Minibinder mutations against a CBS domain-containing protein

Target, a CBS domain-containing protein or one domain of it: MIPVKEVMTRNVITFREDTPVDEIATTLASKRITGAPVIGSDGHVTGIVSEVDVFSKKGKVARDIMSSHVITVSEDTGIDEAARLLIGERIRRVPVIKNGKMVGLLSRSDVLDFFASTRWTCNICGRWERGLEMPERCHSCSSTDIRLERADPGH

Starting binder, 69 residues: PNWSLEELRRKFAAAIDRLEEVIRKAREAGIDPDEYTDEEFREAEREFFRVFILLVDKIDELAAEEAQQ

Backbone model:
């Protein structure tokens, strides 16, 4: 199964726990994002703050308004398990962790963009197909020499 | 419904094709990719994830049946 590290966003906009709410609001609006992780001084995810938090909660800084119950995955987590979490827990994004520190963020749109921009391509005959998993054989020439081809990696 | 693995694979590929078509139509109409709030896009997104989960569940079901063999 494709691991989340192949799908996730790496250049993640984050806030510190002491980031002022006004700065959070401005950044979310200017970057056109609806939420972002809150990171402690050692790189650990301590929460997630959203536009809803900014508008519905009273506070001066991120830690006052953030959600501190954060569902995370490892970078080696399969995209199947990550999708189950996104849908089953009704969340739009999940921080990706390596060695206790955030290394990326996986959103529903990352999953969509990944599958819309990739295909399984036969190295022998050049035919391709879309799919969740690498096919055992090319449907045209029966070769097992198949690669995942990505036209637009790394949103 | 009890779709076969091959039927779910075809549905998954079709959902991706539909999603790509909706994105392309939005770009041709001058809609910013970051502002995909169109109902047609949301419908394509919902269908993609619905089929995704069905396909994953089918794969896991078949793997569990093989492990019992």
């Amino acid at each position: 199964m494709i691991p989340v590290k192949e799908v996730m966003t790496r250049n993640v906009i984050t806030f510190r726990e002491d980031t002022p709410v006004d700065e959070i609001a401005t950044t979310l609006a200017s970057k056109r994002i609806t939420g972002a992780p809150v990171i402690g001084s050692d790189g650990h995810v301590t929460g997630i703050v959203s536009e809803v938090d900014v508008f519905s909660k009273k506070g001066k800084v991120a830690r006052d308004i953030m959600s501190s119950h954060v569902i995370t995955v490892s970078e080696d987590t399969g995209i199947d398990e990550a999708a189950r979490l996104l849908i089953g827990e009704r969340i739009r994004r999940v921080p990706v962790i390596k060695n206790g520190k955030m290394v990326g963020l996986l959103s529903r749109s990352d999953v969509l963009d990944f599958f819309a921009s990739t295909r399984w391509t036969c190295n022998i005959c050049g035919r391709w197909e879309r799919g969740l998993e690498m096919p055992e054989r090319c449907h045209s020439c029966s070769s097992t020499d198949i690669r995942l081809e990505r036209a637009d990696p790394g949103h | 419904p009890n779709w076969s693995l091959e039927e779910l694979r075809r549905k998954f590929a079709a959902a991706i094709d539909r999603l790509e078509e909706v994105i392309r139509k939005a770009r041709e109409a001058g809609i910013d990719p970051d502002e995909y709030t169109d109902e047609e896009f949301r419908e394509a997104e919902r269908e993609f994830f619905r089929v995704f989960i069905l396909l994953v569940d089918k794969i896991d079901e078949l793997a569990a049946e093989e492990a019992q063999q």

The site on the target combines nonpolar helical residues (I79, A83, I87, V111, L112, F115) and the loop residue L132 with charged groups such as D80, R84, R92, R108, R130 and E133. The binder meets it with two helices and the loop between them. All structures and outcomes here come from computation, so they are plausible predictions that no measurement has verified.

The first design makes I23→L in helix 1, where the binder's I23 has no steady contact with the target. The change seems to help predicted binding. L23 rests against the target's L112, and in the binder's loop P33 reaches the target's S109 while D34 gains a backbone hydrogen bond and a salt bridge to the target's R92. The binder's E35 loses its salt bridge to the target's R32. Leucine branches farther from the backbone than isoleucine, which probably helps it reach L112. The mutation is carried forward.

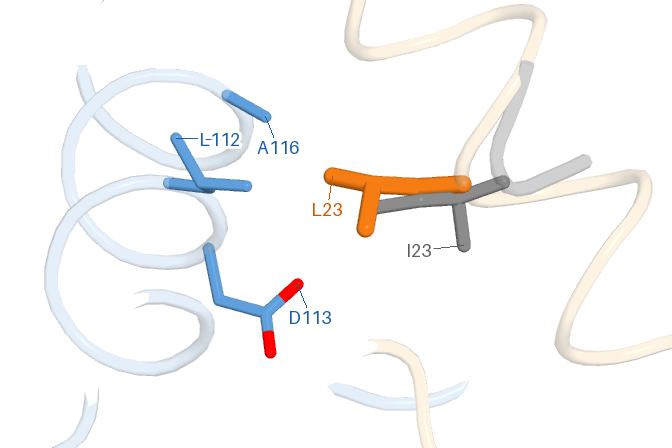
I23→L near the target's L112, D113 and A116, with the old binder laid onto the new pose, the old side chain gray, the new one orange and target residues blue. The close-ups each come from a single predicted structure, whose polar contacts are dashed; only those that persist from model to model count as bonds in the text.

I16→V shortens a helix 1 side chain that lies against the target's F115 and R130. The predicted change in binding is negligible. V16 touches the same residues, so the missing methyl group appears dispensable. The best design so far keeps I16.

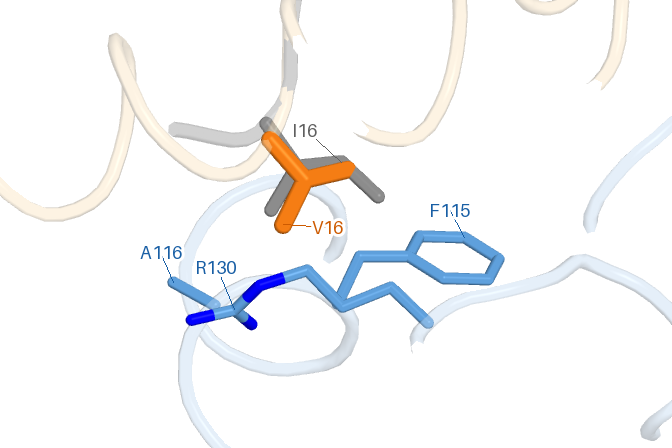
I16→V with the target's F115, A116 and R130.

L55→H alters a helix 2 residue that packs against the target's L132. Compared with the best design so far, the modelled result is about equivalent. The histidine ring also lies on L132, which suggests that this contact tolerates some polarity. L55 stays.

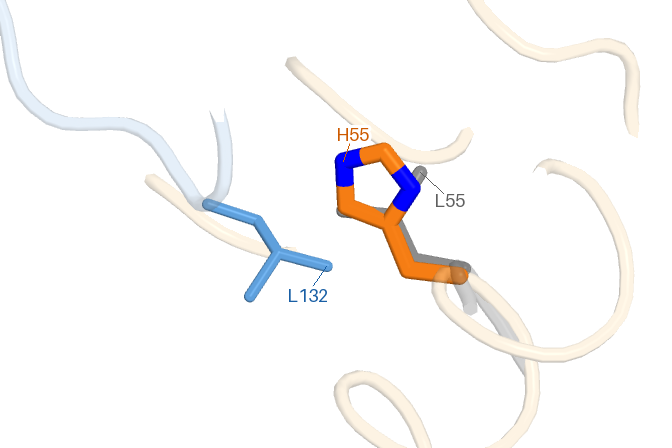
L55→H beside the target's L132.

In helix 2, E45→D shortens a glutamate that forms salt bridges with the target's R92 and R108 and lies against its L112. The change seems to hurt predicted binding badly. D45 keeps only the bridge to R108, and in the binder's loop E35 replaces D34 as the salt-bridge partner of R92. The charge is unchanged, so reach is the likely problem: aspartate seems too short to span the arginines and cover L112. E45 is retained.

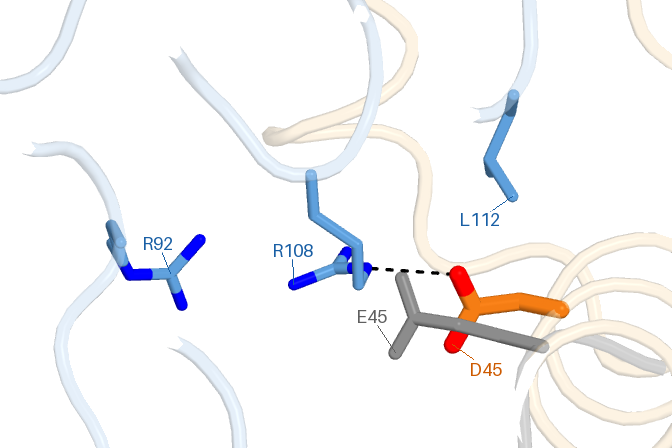
E45→D with the target's R92, R108 and L112.

D57→A removes a helix 2 carboxylate that pairs with the target's R84. Predicted binding decreases. A57 has no steady contact, and the binder's P33 and D34 lose contacts with the target's S109, R92 and S107. Alanine offers nothing to an arginine's charge, which probably accounts for the loss. D57 stays.

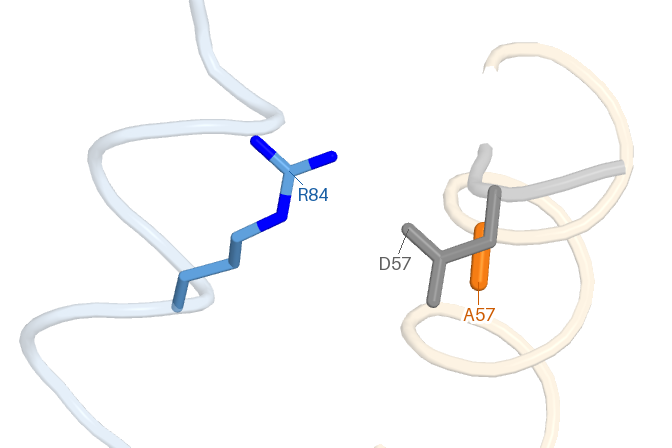
D57→A near the target's R84.

The next design combines E35→D, F52→L and I59→F. The binder's loop residue E35 hydrogen-bonds to and packs against the target's T34 and pairs with its R93. In helix 2, F52 sits among the target's I79, D80, A83, F115 and L132, and I59 touches the target's E133. Against the best design so far, the combination is predicted to be far worse. D35 only grazes the target's R32, L52 keeps just A83 and L132, and F59 adds L132 to its contact with E133. The binder's P33 and D34 also lose contacts. Both the smaller side chain at 52 and the loosened loop are plausible causes, but the design cannot separate them. None of these mutations is kept.

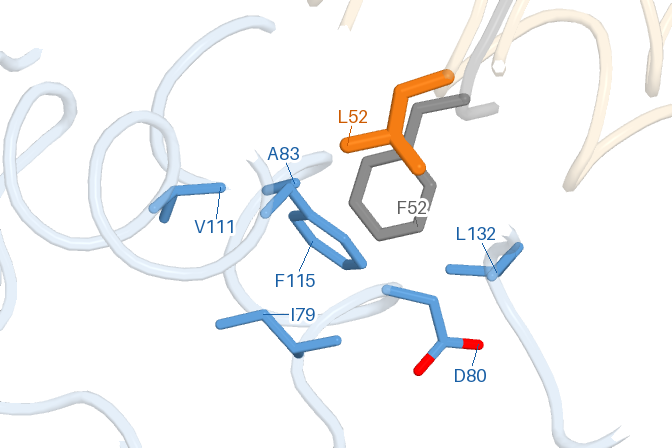
F52→L among the target's I79, D80, A83, V111, F115 and L132.

R9→K changes a helix 1 residue that forms a salt bridge with the target's E133. The change seems to do essentially nothing to predicted binding. K9 makes no steady contact, so the bridge apparently contributes little, as is common for charge pairs exposed to water. R9 remains.

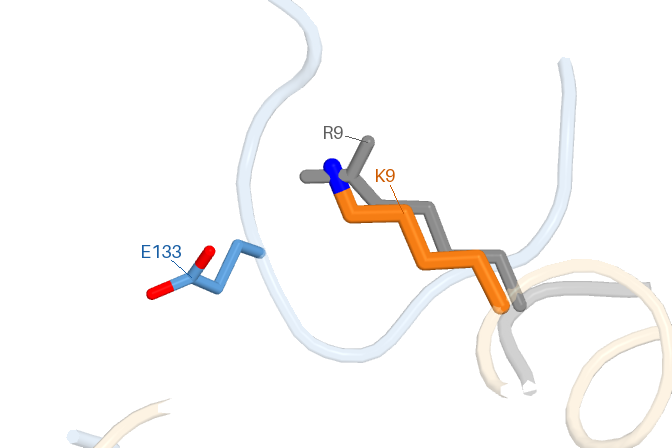
R9→K near the target's E133.

E45→K reverses the charge of the binder residue that bridges the target's R92 and R108 and touches its L112. The prediction is a decrease in binding. K45 still lies on L112 but forms neither salt bridge, and the binder's L23, P33 and D34 each lose a contact. A positive charge beside arginines is probably unfavorable. The penalty is milder than for aspartate, perhaps because lysine is long enough to cover L112, so length and charge both appear to matter. E45 stays.

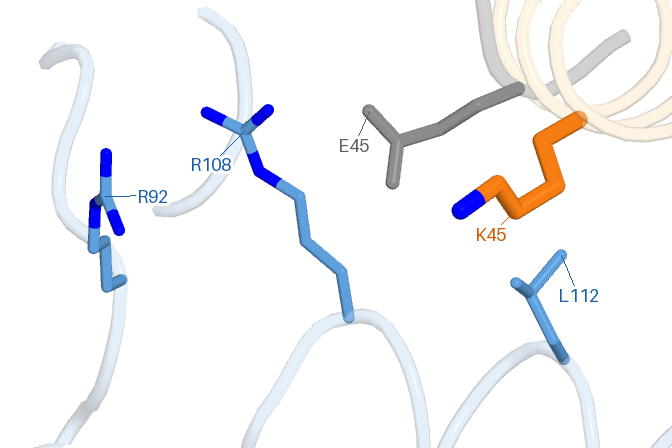
E45→K with the target's R92, R108 and L112.

D57→N puts a neutral amide of similar size in place of the binder's partner for the target's R84. Relative to the best design so far, the computed result is worse. N57 hydrogen-bonds to R84, but the salt bridge is gone, and the binder's P33 and D34 let go of the target's S109 and R92. Since alanine also loses ground, the negative charge itself is likely what counts. D57 is kept.

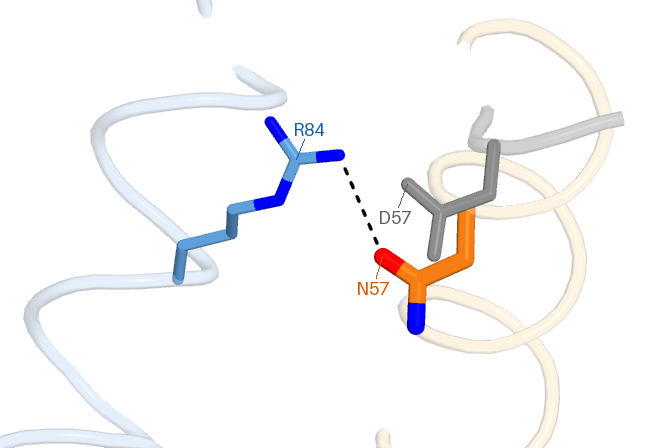
D57→N beside the target's R84.

E20→M replaces a helix 1 glutamate that pairs with the target's R130. The change seems to leave predicted binding about where it was. M20 lies against the target's L112 and A116 instead. Elsewhere the binder's E45 and V56 gain packing on the target's R108 and M1, while its L23 and F41 come off the target's L112 and its F48 comes off the target's F115. The gains and losses may roughly cancel. E20 remains.

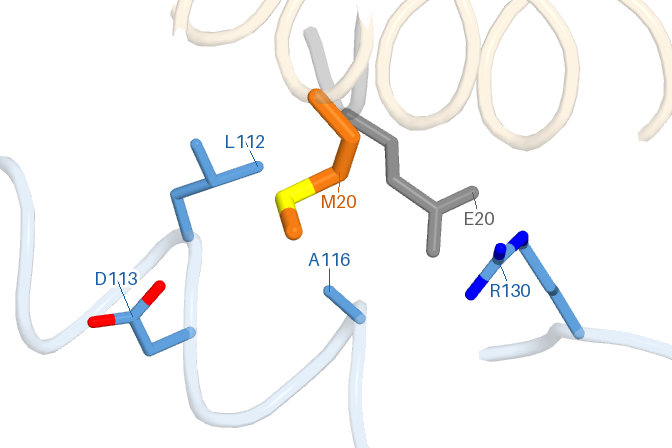
E20→M with the target's L112, D113, A116 and R130.

I16→A cuts the binder side chain that meets the target's F115 and R130 down to a methyl group. The modelled effect on binding is a decrease. A16 barely reaches F115, A116 and R130, and the binder's P33 and D34 lose contacts too. With valine tolerated, the position seems to need a minimum of nonpolar bulk to cover F115. I16 stays.

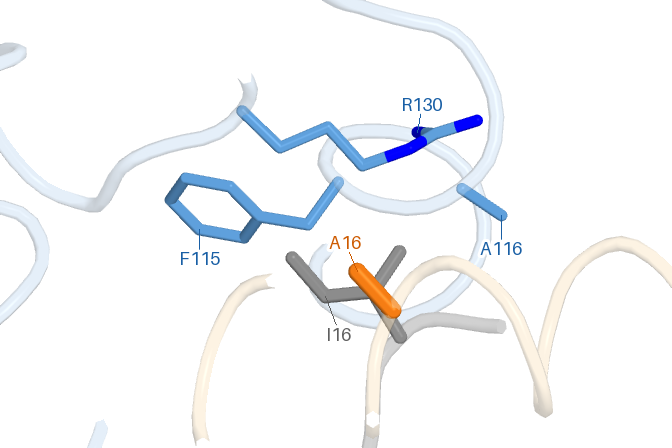
I16→A near the target's F115, A116 and R130.

E20→D shortens the binder's glutamate that forms a salt bridge with the target's R130. Set against the best design so far, it is predicted to be equivalent. D20 preserves the bridge. Given the methionine result as well, this position appears undemanding about both length and charge. The mutation is not carried forward.

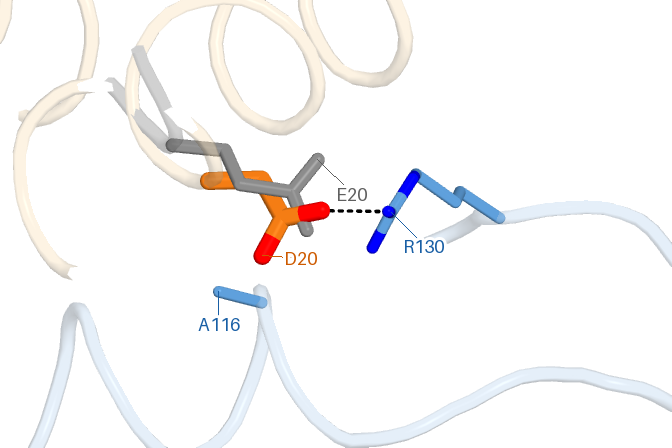
D20 replacing E20 (E20→D) near the target's A116 and R130.

I53→F introduces an aromatic ring in helix 2, where the binder's I53 touches only the target's R84. The change seems to help predicted binding. F53 spreads across the target's A83, R84 and I87. The binder's D34 and E35 lose salt bridges to the target's R92 and R93, and its F41 leaves the target's L112. The ring probably covers enough additional nonpolar surface to outweigh those losses. This becomes the best design so far, carrying L23 and F53.

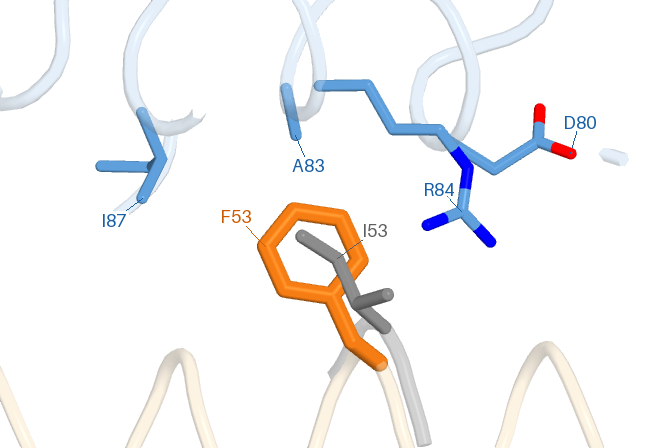
I53→F with the target's D80, A83, R84 and I87.

L19→V, E21→V and D32→N come together. In helix 1, the binder's L19 packs against the target's L112 and E21 has no steady contact, while its loop residue D32 brushes the target's R32 and S109. Predicted binding increases. V19 still meets L112, V21 remains out of contact, and N32 brushes the target's R32 and I33. The binder's E20, L23 and F49 gain packing on the target's A116, D113 and A83 respectively, while its E45 loses the salt bridge to the target's R108. The helices may settle more snugly, but the mutated residues' own contacts do not explain the gain, and no single mutation can be credited. All are carried forward.

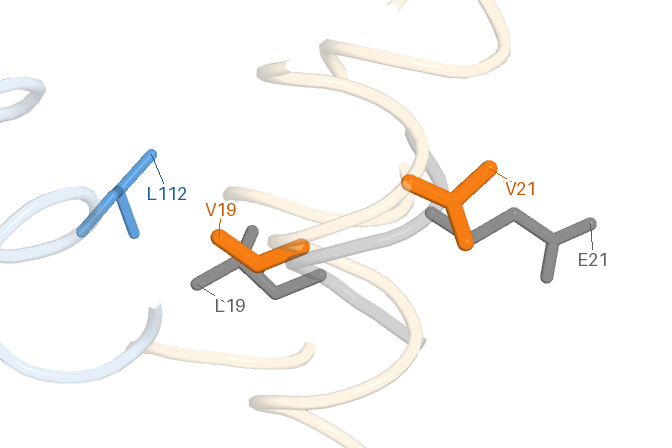
L19→V and E21→V, shown with the target's L112.

D60→K reverses the charge of a helix 2 residue that has no steady contact in the best design so far. The computed result is about equivalent. K60 forms a salt bridge with the target's D80, but at the edge of the site this pair may gain little over contact with water. D60 stays.

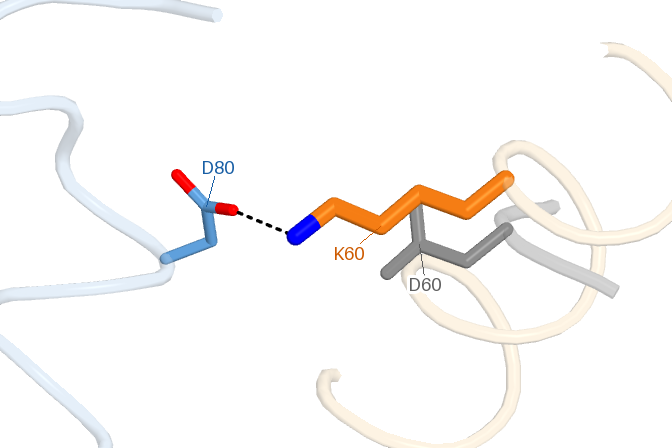
D60→K beside the target's D80.

F48→H changes a helix 2 ring that rests on the target's V111, L112 and F115. The change seems to hurt predicted binding severely. The binder shifts its pose, H48 only grazes the target's R92 and R108, and the binder's F52 loses the target's I79. A smaller, polar ring is probably a poor match for this hydrophobic patch, where burial would leave its nitrogens without hydrogen-bond partners. F48 is retained.

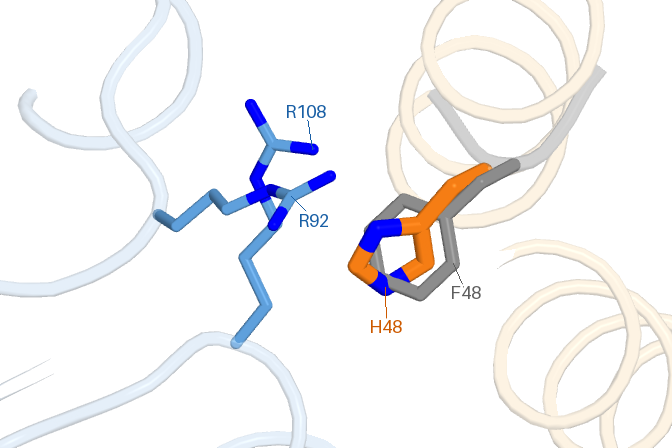
F48→H with the target's R92 and R108, the old binder laid onto the new pose.

E28→A alters a helix 1 residue with no steady target contact. No appreciable change in binding is predicted. A28 makes no contact either, as expected for a position away from the interface, although the binder's F52 loses touch with the target's A83. E28 remains.

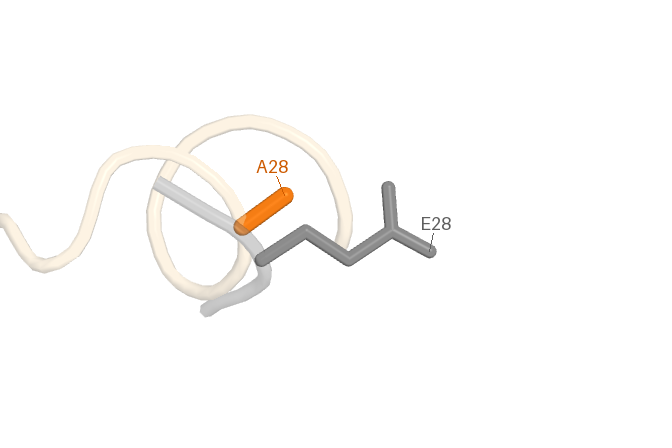
E28→A, with no target residue close enough to be drawn.

D17→E lengthens a helix 1 side chain that pairs with the target's R130. It is predicted to be on a par with the best design so far. E17 makes only glancing contact with R130, so this salt bridge seems expendable, perhaps because the binder's E20 also serves that arginine. D17 stays.

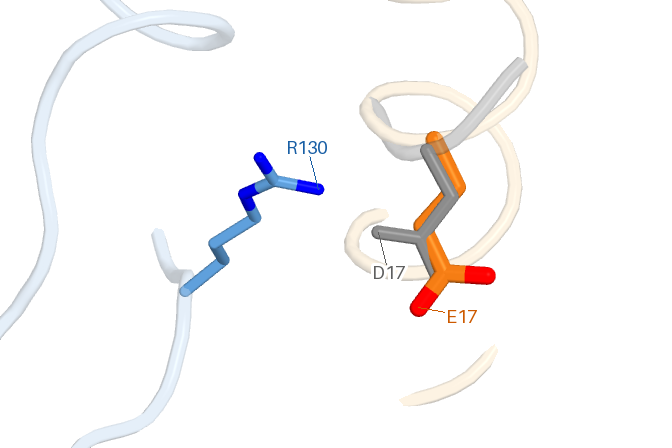
D17→E near the target's R130.

F48→T, F49→S and F53→L replace aromatic residues along helix 2. The binder's F48 lies on the target's V111, L112 and F115, F49 on its A83, I87, R108, V111 and L112, and F53 on its A83, R84 and I87. Together the changes seem to hurt predicted binding greatly. T48 keeps only L112, and S49 and L53 only I87. The binder's F52, V56 and D57 also lose their links to the target's I79, D80 and R84 respectively, and a few new contacts elsewhere do not compensate. Stripping so much hydrophobic bulk from the center is the likely cause, though each mutation's share is unknown. None is kept.

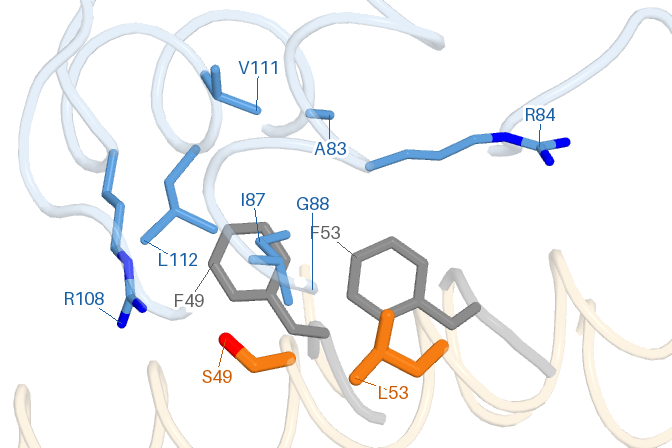
F49→S and F53→L with the target's A83, R84, I87, R108, V111 and L112.

The best design overall carries L19→V, E21→V, I23→L, D32→N and I53→F. It is predicted to bind far better than the starting binder, and its modelled interface is confident.

Final binder: PNWSLEELRRKFAAAIDRVEVVLRKAREAGINPDEYTDEEFREAEREFFRVFFLLVDKIDELAAEEAQQ

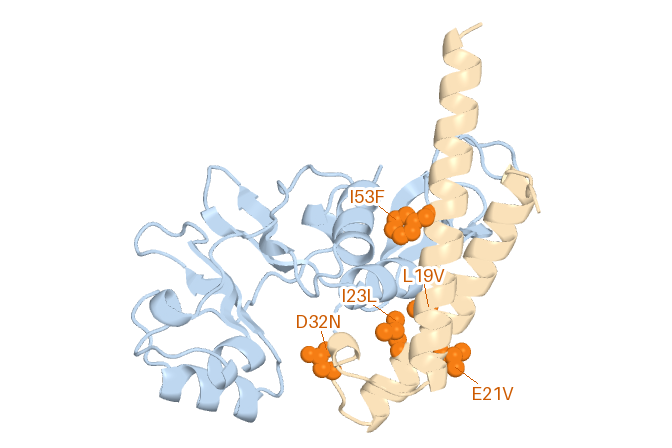
The whole final complex, with the target pale blue, the binder pale orange and side chains that differ from the start as orange spheres.

For this target, the predictions favor a broad aromatic face on binder helix 2. F48, F49, F52 and F53 cover the target's surface from I79, A83 and I87 across to V111, L112 and F115. Single mutations support phenylalanine at 48 and 53, while the case for 49 and 52 rests on their contacts and on combined mutations. On binder helix 1, the predictions favor leucine at 23 to reach the target's L112 and at least valine's bulk at 16 to cover its F115.

Among the binder's charges, the predictions favor aspartate at 57 for the target's R84, and glutamate at 45, which lies on the target's L112 near its R92 and R108, although the final model shows only the packing. The binder's P33, D34 and E35 hold the target's S107, S109, R92 and T34, and this loop often loosens in designs predicted to be weaker. Binder positions 9, 17, 20, 28, 55 and 60 tolerate the substitutions tried, and an extra salt bridge at the edge brings no predicted gain. The changes to avoid are smaller or polar residues in the aromatic face, alanine at 16, a shorter or positive side chain at 45, and loss of the charge at 57.